The target was a bacterial AraC-type arabinose-binding/dimerisation domain-containing protein, possibly a single domain of it: MGNSTHQNTKYWLIPEFDNLELFRAKALRFSYARHSHPSYSIGIIEAGVGGNYYQGTTYLAPPKSVIFMNPEEAHTGYSAEELPLTYRMLYPSIDFIQQIAAEVQIDGFPYFRDAVVQNEVLSRSVFSLHAVLEYSQERLEQQSLLVEVLSAILLHHATLKTCSIRLNKEHQAVRLIKEYLPG

The starting design was a 68-residue minibinder: MPRYEILKAGPVLLISSDGEELILEVENPELLRRFLRRFSEIFPSFRFSDEQIEEIARDFQEVQERSR

Predicted structure:
Amino acid sequence: MGNSTHQNTKYWLIPEFDNLELFRAKALRFSYARHSHPSYSIGIIEAGVGGNYYQGTTYLAPPKSVIFMNPEEAHTGYSAEELPLTYRMLYPSIDFIQQIAAEVQIDGFPYFRDAVVQNEVLSRSVFSLHAVLEYSQERLEQQSLLVEVLSAILLHHATLKTCSIRLNKEHQAVRLIKEYLPG
Amino acid sequence: MPRYEILKAGPVLLISSDGEELILEVENPELLRRFLRRFSEIFPSFRFSDEQIEEIARDFQEVQERSR
């Protein structure tokens, strides 16, 4: 069974964390069409080099990189250099991130300006979290690490997307409500 | 044309198209529908229609129930 044609993925969801979606892939070779997510995206590269076209720029994410994508921002992805890509992703909801932000006294809408951060310590923290979310049988352990890691991410790697645009409340609020009707 | 096969050893789906194979582990039919809809948007060569997604989810549920 050749690795060049066989790719392993897992997709799951933890309802207790506001339907936190989780994904991992091993030896992925596909190019992703342009797409977006209604959630934040936080991921790591374990093997290969990820390519990501985002906001008019191509980013390369080697191993020990952490990937950040903001809700509803379109992007592509691909396996760069013809190497199979092994990676893990978390997709925390806007509401869940807002709850964590409030706990660390961040008021506003967290925003990631850097799509790729090369940081081995952070990468290991995200990997450990992702593994605990996959394999731990203890929900309290999962929650504690999730809050700890996401809090650190918000404090050190996010800015606030708060601005004078909130002054245009009636116009912007109507548009946001129409765009964020999850169901 | 993508094809699929539900593996008897558990909640695992094999999807193949154009010589590429993807093994997907997913917990239940509701999550499978969510994944396949998103997967179709992200991977055009593995696109499934709404009708196909429902058929796959029903087959998946039957295999999953038999695995209990």
């Amino acid at each position: 069974m050749g690795n060049s044609t066989h790719q392993n993925t897992k997709y799951w969801l933890i309802p207790e964390f506001d339907n936190l979606e989780l994904f991992r892939a091993k030896a992925l070779r596909f190019s992703y069409a342009r797409h977006s997510h209604p959630s934040y995206s936080i991921g790591i590269i374990e093997a290969g080099v990820g390519g990501n076209y985002y906001q008019g720029t191509t980013y390369l994410a080697p191993p020990k990189s952490v990937i950040f994508m903001n809700p509803e921002e379109a992007h592509t992805g691909y396996s760069a250099e013809e190497l199979p890509l092994t990676y893990r992703m978390l997709y925390p909801s806007i509401d869940f991130i807002q709850q964590i932000a409030a706990e660390v006294q961040i008021d506003g809408f967290p925003y990631f300006r850097d799509a790729v951060v090369q940081n081995e310590v952070l990468s290991r923290s995200v990997f450990s979290l992702h593994a605990v979310l996959e394999y731990s049988q203890e929900r309290l352990e999962q929650q504690s690490l999730l809050v700890e890691v996401l809090s650190a991410i918000l404090l050190h790697h996010a800015t606030l997307k708060t601005c004078s645009i909130r002054l245009n409340k009636e116009h912007q609020a109507v548009r946001l409500i129409k765009e964020y009707l999850p169901g | 044309m993508p094809r699929y096969e539900i593996l008897k050893a558990g909640p695992v789906l094999l999807i193949s198209s154009d010589g590429e194979e993807l093994i997907l582990e997913v917990e239940n039919p509701e999550l499978l529908r969510r994944f396949l809809r998103r997967f179709s948007e992200i991977f055009p060569s593995f696109r499934f229609s709404d009708e196909q997604i429902e058929e796959i989810a029903r087959d998946f549920q039957e295999v999953q129930e038999r695995s209990r």

The site had two parts. The binder's third strand paired with the target's backbone at Gln7, Thr9 and Tyr11. The binder's first helix and the following loop covered target Tyr11, Leu13 and Phe23 and reached a target loop bearing Phe30, Tyr32 and His35.

All structures and binding effects were computed in silico, not measured. Each variant was compared with the parent sequence, the best design up to that point.

## Variant 1

Glu25Thr with Val26Met underperformed in silico. Binder Glu25 had paired with the target strand and formed a salt bridge to target Lys10, while loop residue Val26 only grazed target Tyr11. Threonine is short and uncharged, so losing the bridge was a plausible cost, but the variant could not be placed reliably on the target.

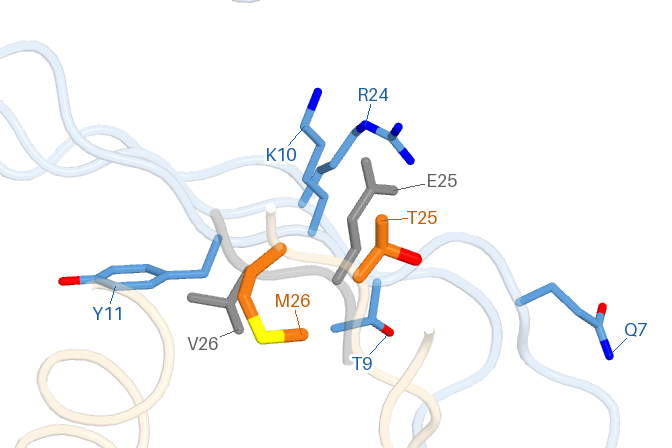
Glu25Thr and Val26Met near target Thr9, Lys10 and Tyr11, with old side chains gray, new ones orange and target residues blue. Each close-up shows one of several predicted models, with close polar atoms joined by dashes; the discussion ignores those that don't recur across predictions.

## Variant 2

Glu21Phe with Ile23Leu ranked about level with the parent sequence, which was retained. Binder Phe21 still hydrogen-bonded to target Gln7 through its backbone. Leu23 kept the strand pairing and the contact with target Asn8, exchanging target His6 for Met1. Reliance on backbone bonds probably explained the tolerance.

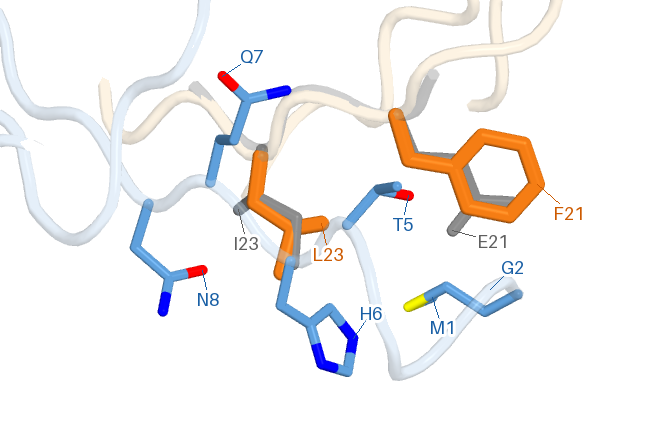
Glu21Phe and Ile23Leu beside target Met1, His6, Gln7 and Asn8.

## Variant 3

Phe35Trp with Arg38Met, both in the first helix, was predicted to diminish binding. The larger Trp35 touched the same target residues as before, Tyr11 and Phe23. Arg38 had formed a salt bridge to target Glu21 and a hydrogen bond to target His37, whereas nonpolar Met38 held no lasting contact. That loss may have outweighed a new contact between binder Ser45 and target Phe30.

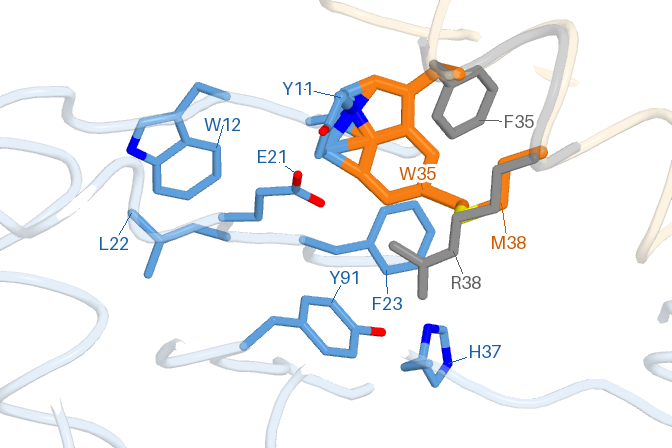
Phe35Trp and Arg38Met with target Tyr11, Glu21, Phe23 and His37.

## Variant 4

Phe35Gly with Phe46Asn ranked lower. Binder Phe35 had rested against target Tyr11 and Phe23, and Phe46 against target Phe30. No dependable binding geometry emerged, but removing both rings presumably stripped away hydrophobic packing, and glycine may have loosened the helix.

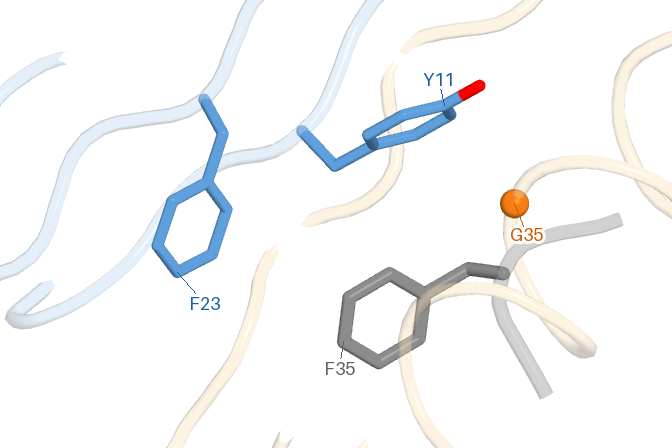
Phe35Gly next to target Tyr11 and Phe23.

## Variant 5

Glu25Gln with Arg34Asn gave a large predicted loss. Binder Glu25 had formed a salt bridge with target Lys10, and Arg34 another with target Glu21 while lying against Tyr11. Neutral amides can hydrogen-bond but cannot supply those charge pairs, a likely explanation, although the new contacts were uncertain.

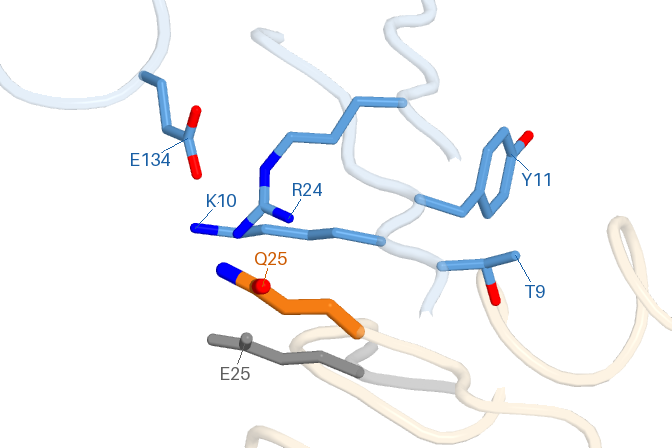
Glu25Gln, overlaid on the parent's pose, near target Thr9, Lys10 and Tyr11.

## Variant 6

Leu31Phe with Phe46Arg was far inferior by the score. Binder Leu31 had fitted against target Tyr11 and Leu13, where a rigid ring may have been too bulky. Arg46 put a charge where an aromatic ring had met target Phe30. With the complex poorly defined, either substitution could have been responsible.

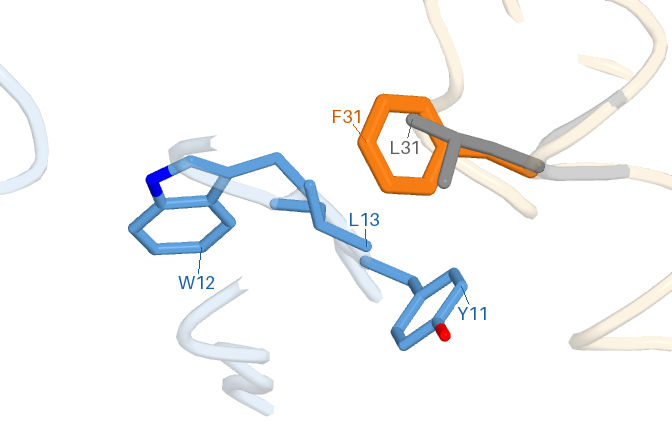
Leu31Phe, overlaid on the parent's pose, beside target Tyr11, Trp12 and Leu13.

## Variant 7

Leu22Phe with Leu24Lys ranked much lower. Both leucines lay on the binder's pairing strand and touched target Thr9, with Leu22 also reaching Gln7. Extra bulk could have crowded this seam, and lysine could have buried a charge near target Lys10. No trustworthy placement was available to check either idea.

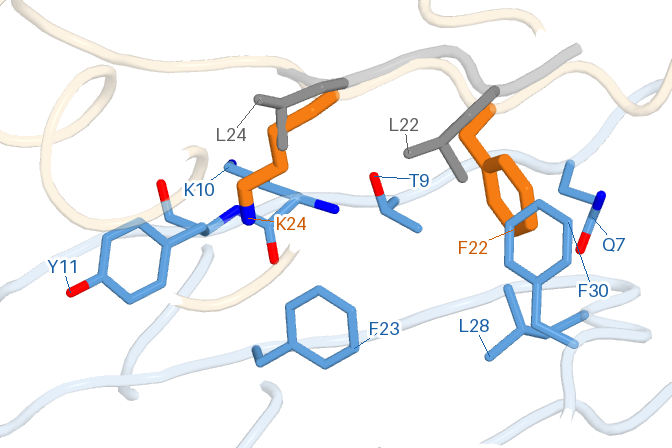
Leu22Phe and Leu24Lys, overlaid on the parent's pose, with target Gln7, Thr9 and Lys10.

## Variant 8

Glu20Ile with Glu27Lys underperformed the parent sequence in silico. Binder Glu20 had hydrogen-bonded to target Gln7 and leaned on Phe30, while loop residue Glu27 only brushed target Tyr11. Isoleucine cannot form a side-chain hydrogen bond, which may have mattered, though the variant's position on the target remained unresolved.

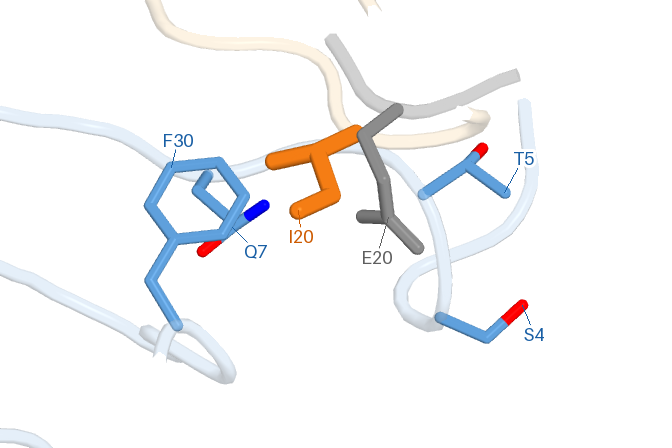
Glu20Ile, overlaid on the parent's pose, near target Gln7 and Phe30.

## Variant 9

Glu20Arg with Ile23Gln outperformed in silico and became the parent sequence. Binder Arg20 gave up target Gln7 and Phe30 for a hydrogen bond to the backbone of target Arg29. Gln23 preserved the strand pairing and the contact with target Asn8 but no longer touched His6. Elsewhere, binder Glu25 gained a salt bridge to target Arg24, and binder Glu21's backbone bond to Gln7 changed form. The new polar links may have helped, but neither substitution was tested alone.

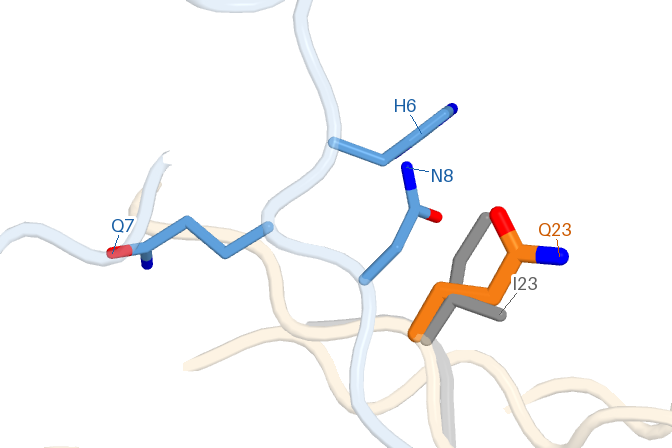
Ile23Gln beside target His6, Gln7 and Asn8.

## Variant 10

Val26Ala with Pro44Asp was predicted to diminish binding sharply. These binder loop residues had only skimmed target Tyr11 and Ser31, respectively, and the variant had no well-defined bound arrangement. Such marginal contacts did not explain the result, though valine and proline may have held their loops in shape.

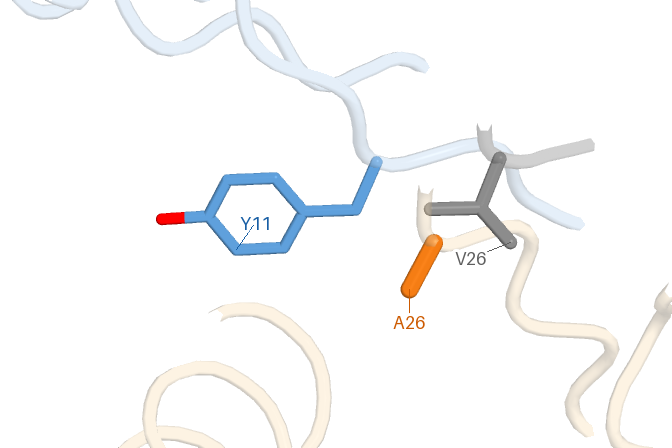
Val26Ala near target Tyr11.

## Variant 11

Val26Ile with Phe43Met was inferior by the score. Binder Ile26 sat more firmly on target Tyr11, and Leu31 picked up target Trp12. Met43 kept the phenylalanine's contacts with target Phe30 and Tyr32 but lost Leu28. A flexible methionine may have suited this aromatic surface poorly, or the larger Ile26 may have strained its loop.

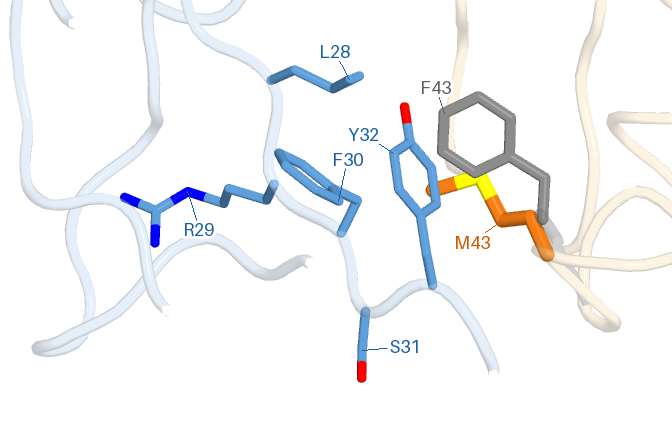
Phe43Met with target Leu28, Phe30 and Tyr32.

## Variant 12

Pro11Val with Arg20Gln gave a predicted gain, and both were carried forward. Binder Gln20 left target Arg29 and recovered the Gln7 hydrogen bond and Phe30 packing seen with glutamate, now without a charge. Binder Leu22 and Phe46 gained contact with target Phe30, and Leu24 with Lys10, although Glu25 lost its bridge to target Arg24. Position 11, in the binder's second strand, had no persistent target contact before or after. Valine suits strands better than proline, so it may have helped through the fold.

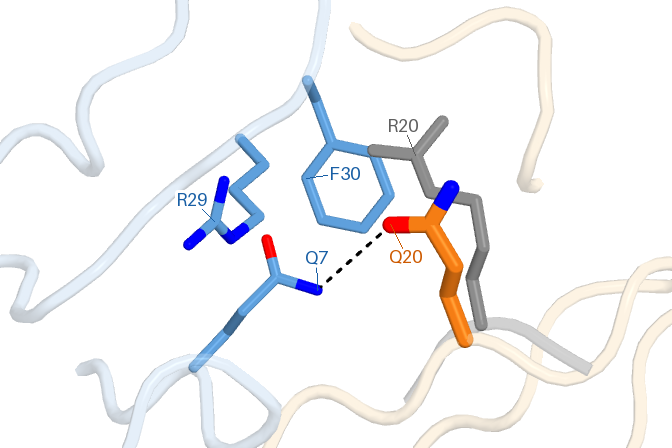
Arg20Gln among target Gln7, Arg29 and Phe30.

## Variant 13

Arg34Gln with Arg38Val underperformed by a wide margin in silico. Both binder arginines had formed salt bridges with target Glu21. Gln34 managed hydrogen bonds to target Tyr11 and Glu21, while Val38 made no stable contact. Removing both positive charges from beside this acidic residue was the likely cost.

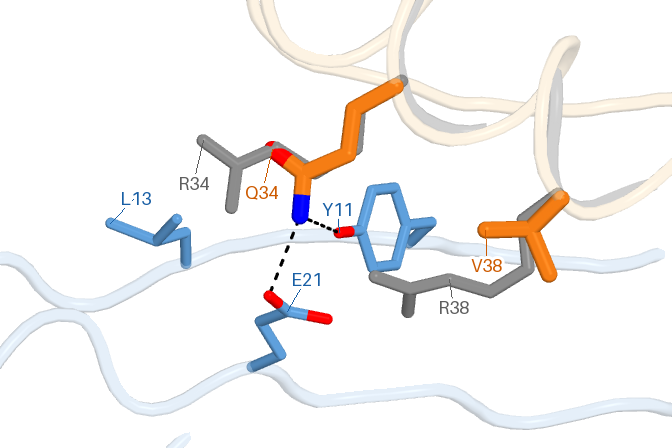
Arg34Gln and Arg38Val facing target Tyr11, Leu13 and Glu21.

## Variant 14

Arg38Lys with Phe43Ile was predicted to boost binding and became the parent sequence. Binder Lys38 exchanged the salt bridge with target Glu21 for a hydrogen bond to the backbone of target Ser36. That bridge thus seemed dispensable while Arg34 remained. Ile43 touched target Phe30 and Tyr32, as phenylalanine had. Its compact, branched shape may have fitted better than methionine's, but the contacts did not show which substitution drove the gain.

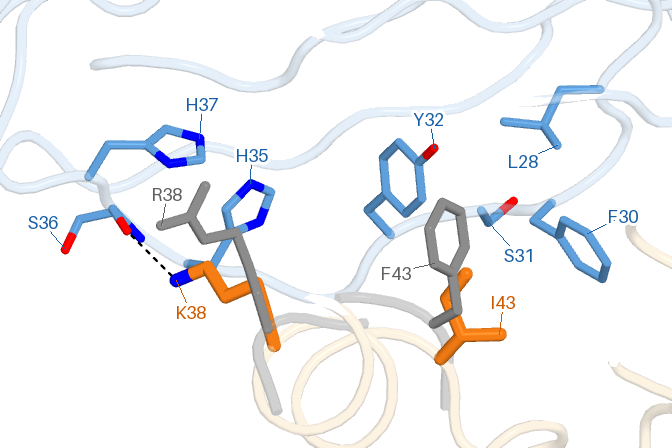
Arg38Lys and Phe43Ile with target Phe30, Tyr32 and Ser36.

## Variant 15

Gln23Val with Ala57Gly ranked lower. Binder Val23 kept the strand pairing but touched target Thr5 instead of Asn8. Binder Leu22 shifted from target Gln7 to Leu28, and Gln20 lost its hydrogen bond to Gln7. Position 57 stayed clear of the target, though glycine may have destabilised the binder's second helix. Either effect could have accounted for the drop.

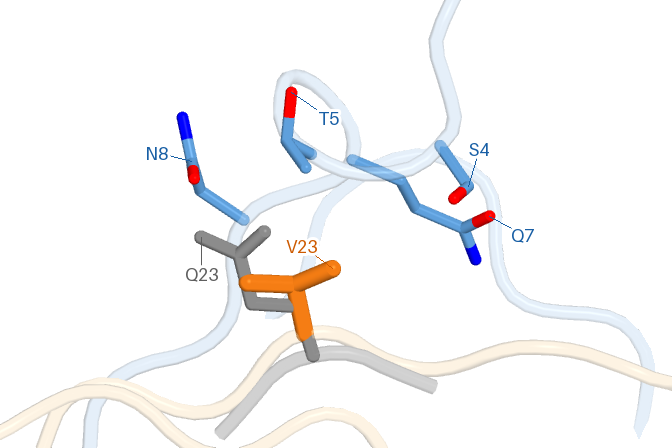
Gln23Val beside target Thr5, Gln7 and Asn8.

## The final design

Variant 14 was the best overall: MPRYEILKAGVVLLISSDGQELQLEVENPELLRRFLRKFSEIIPSFRFSDEQIEEIARDFQEVQERSR

It carried Pro11Val, Glu20Gln, Ile23Gln, Arg38Lys and Phe43Ile. It ranked far higher than the starting design, and its interface was predicted with confidence.

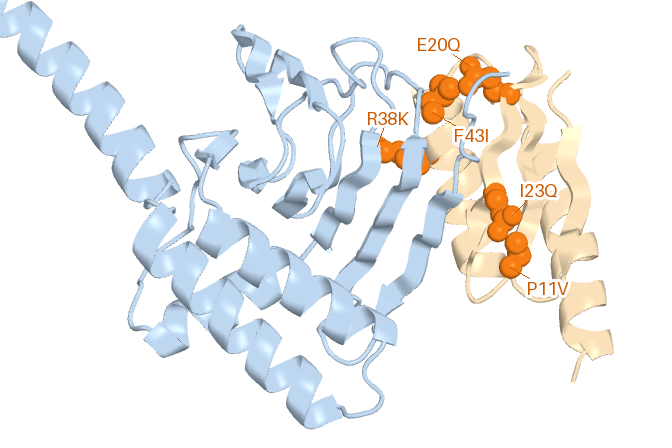
The final complex, with the target pale blue, the binder pale orange and side chains that differ from the start as orange spheres.

## What the predictions favored

Because substitutions came in pairs, preferences at single positions remained inferences. The predictions favored a binder strand whose positions 21, 23 and 25 bonded through the backbone to target Gln7, Thr9 and Tyr11. Along it, they favored glutamine at 20 for target Gln7 and Phe30, glutamine at 23 beside Asn8, leucines at 22 and 24 against Thr9, and an acid at 25 opposite Lys10. Position 21 appeared tolerant.

In the binder's helix, they favored Leu31 and Phe35 over target Tyr11 and its hydrophobic neighbors, Arg34 for target Glu21, and a long basic residue at 38, best seen as lysine reaching target Ser36. The target loop around Phe30, Tyr32 and His35 was best matched by nonpolar side chains, supplied by binder Phe39, Ile42, Ile43 and Phe46.

The changes to avoid, by these predictions, were neutralising binder position 25 or 34, adding bulk at 22 or 31, placing polar or charged residues at 24 or 46, using nonpolar ones at 20 or 38, and introducing glycine into the helices. Every variant that altered binder Val26 or Pro44 also ranked lower, so even residues at the rim of the interface appeared worth preserving.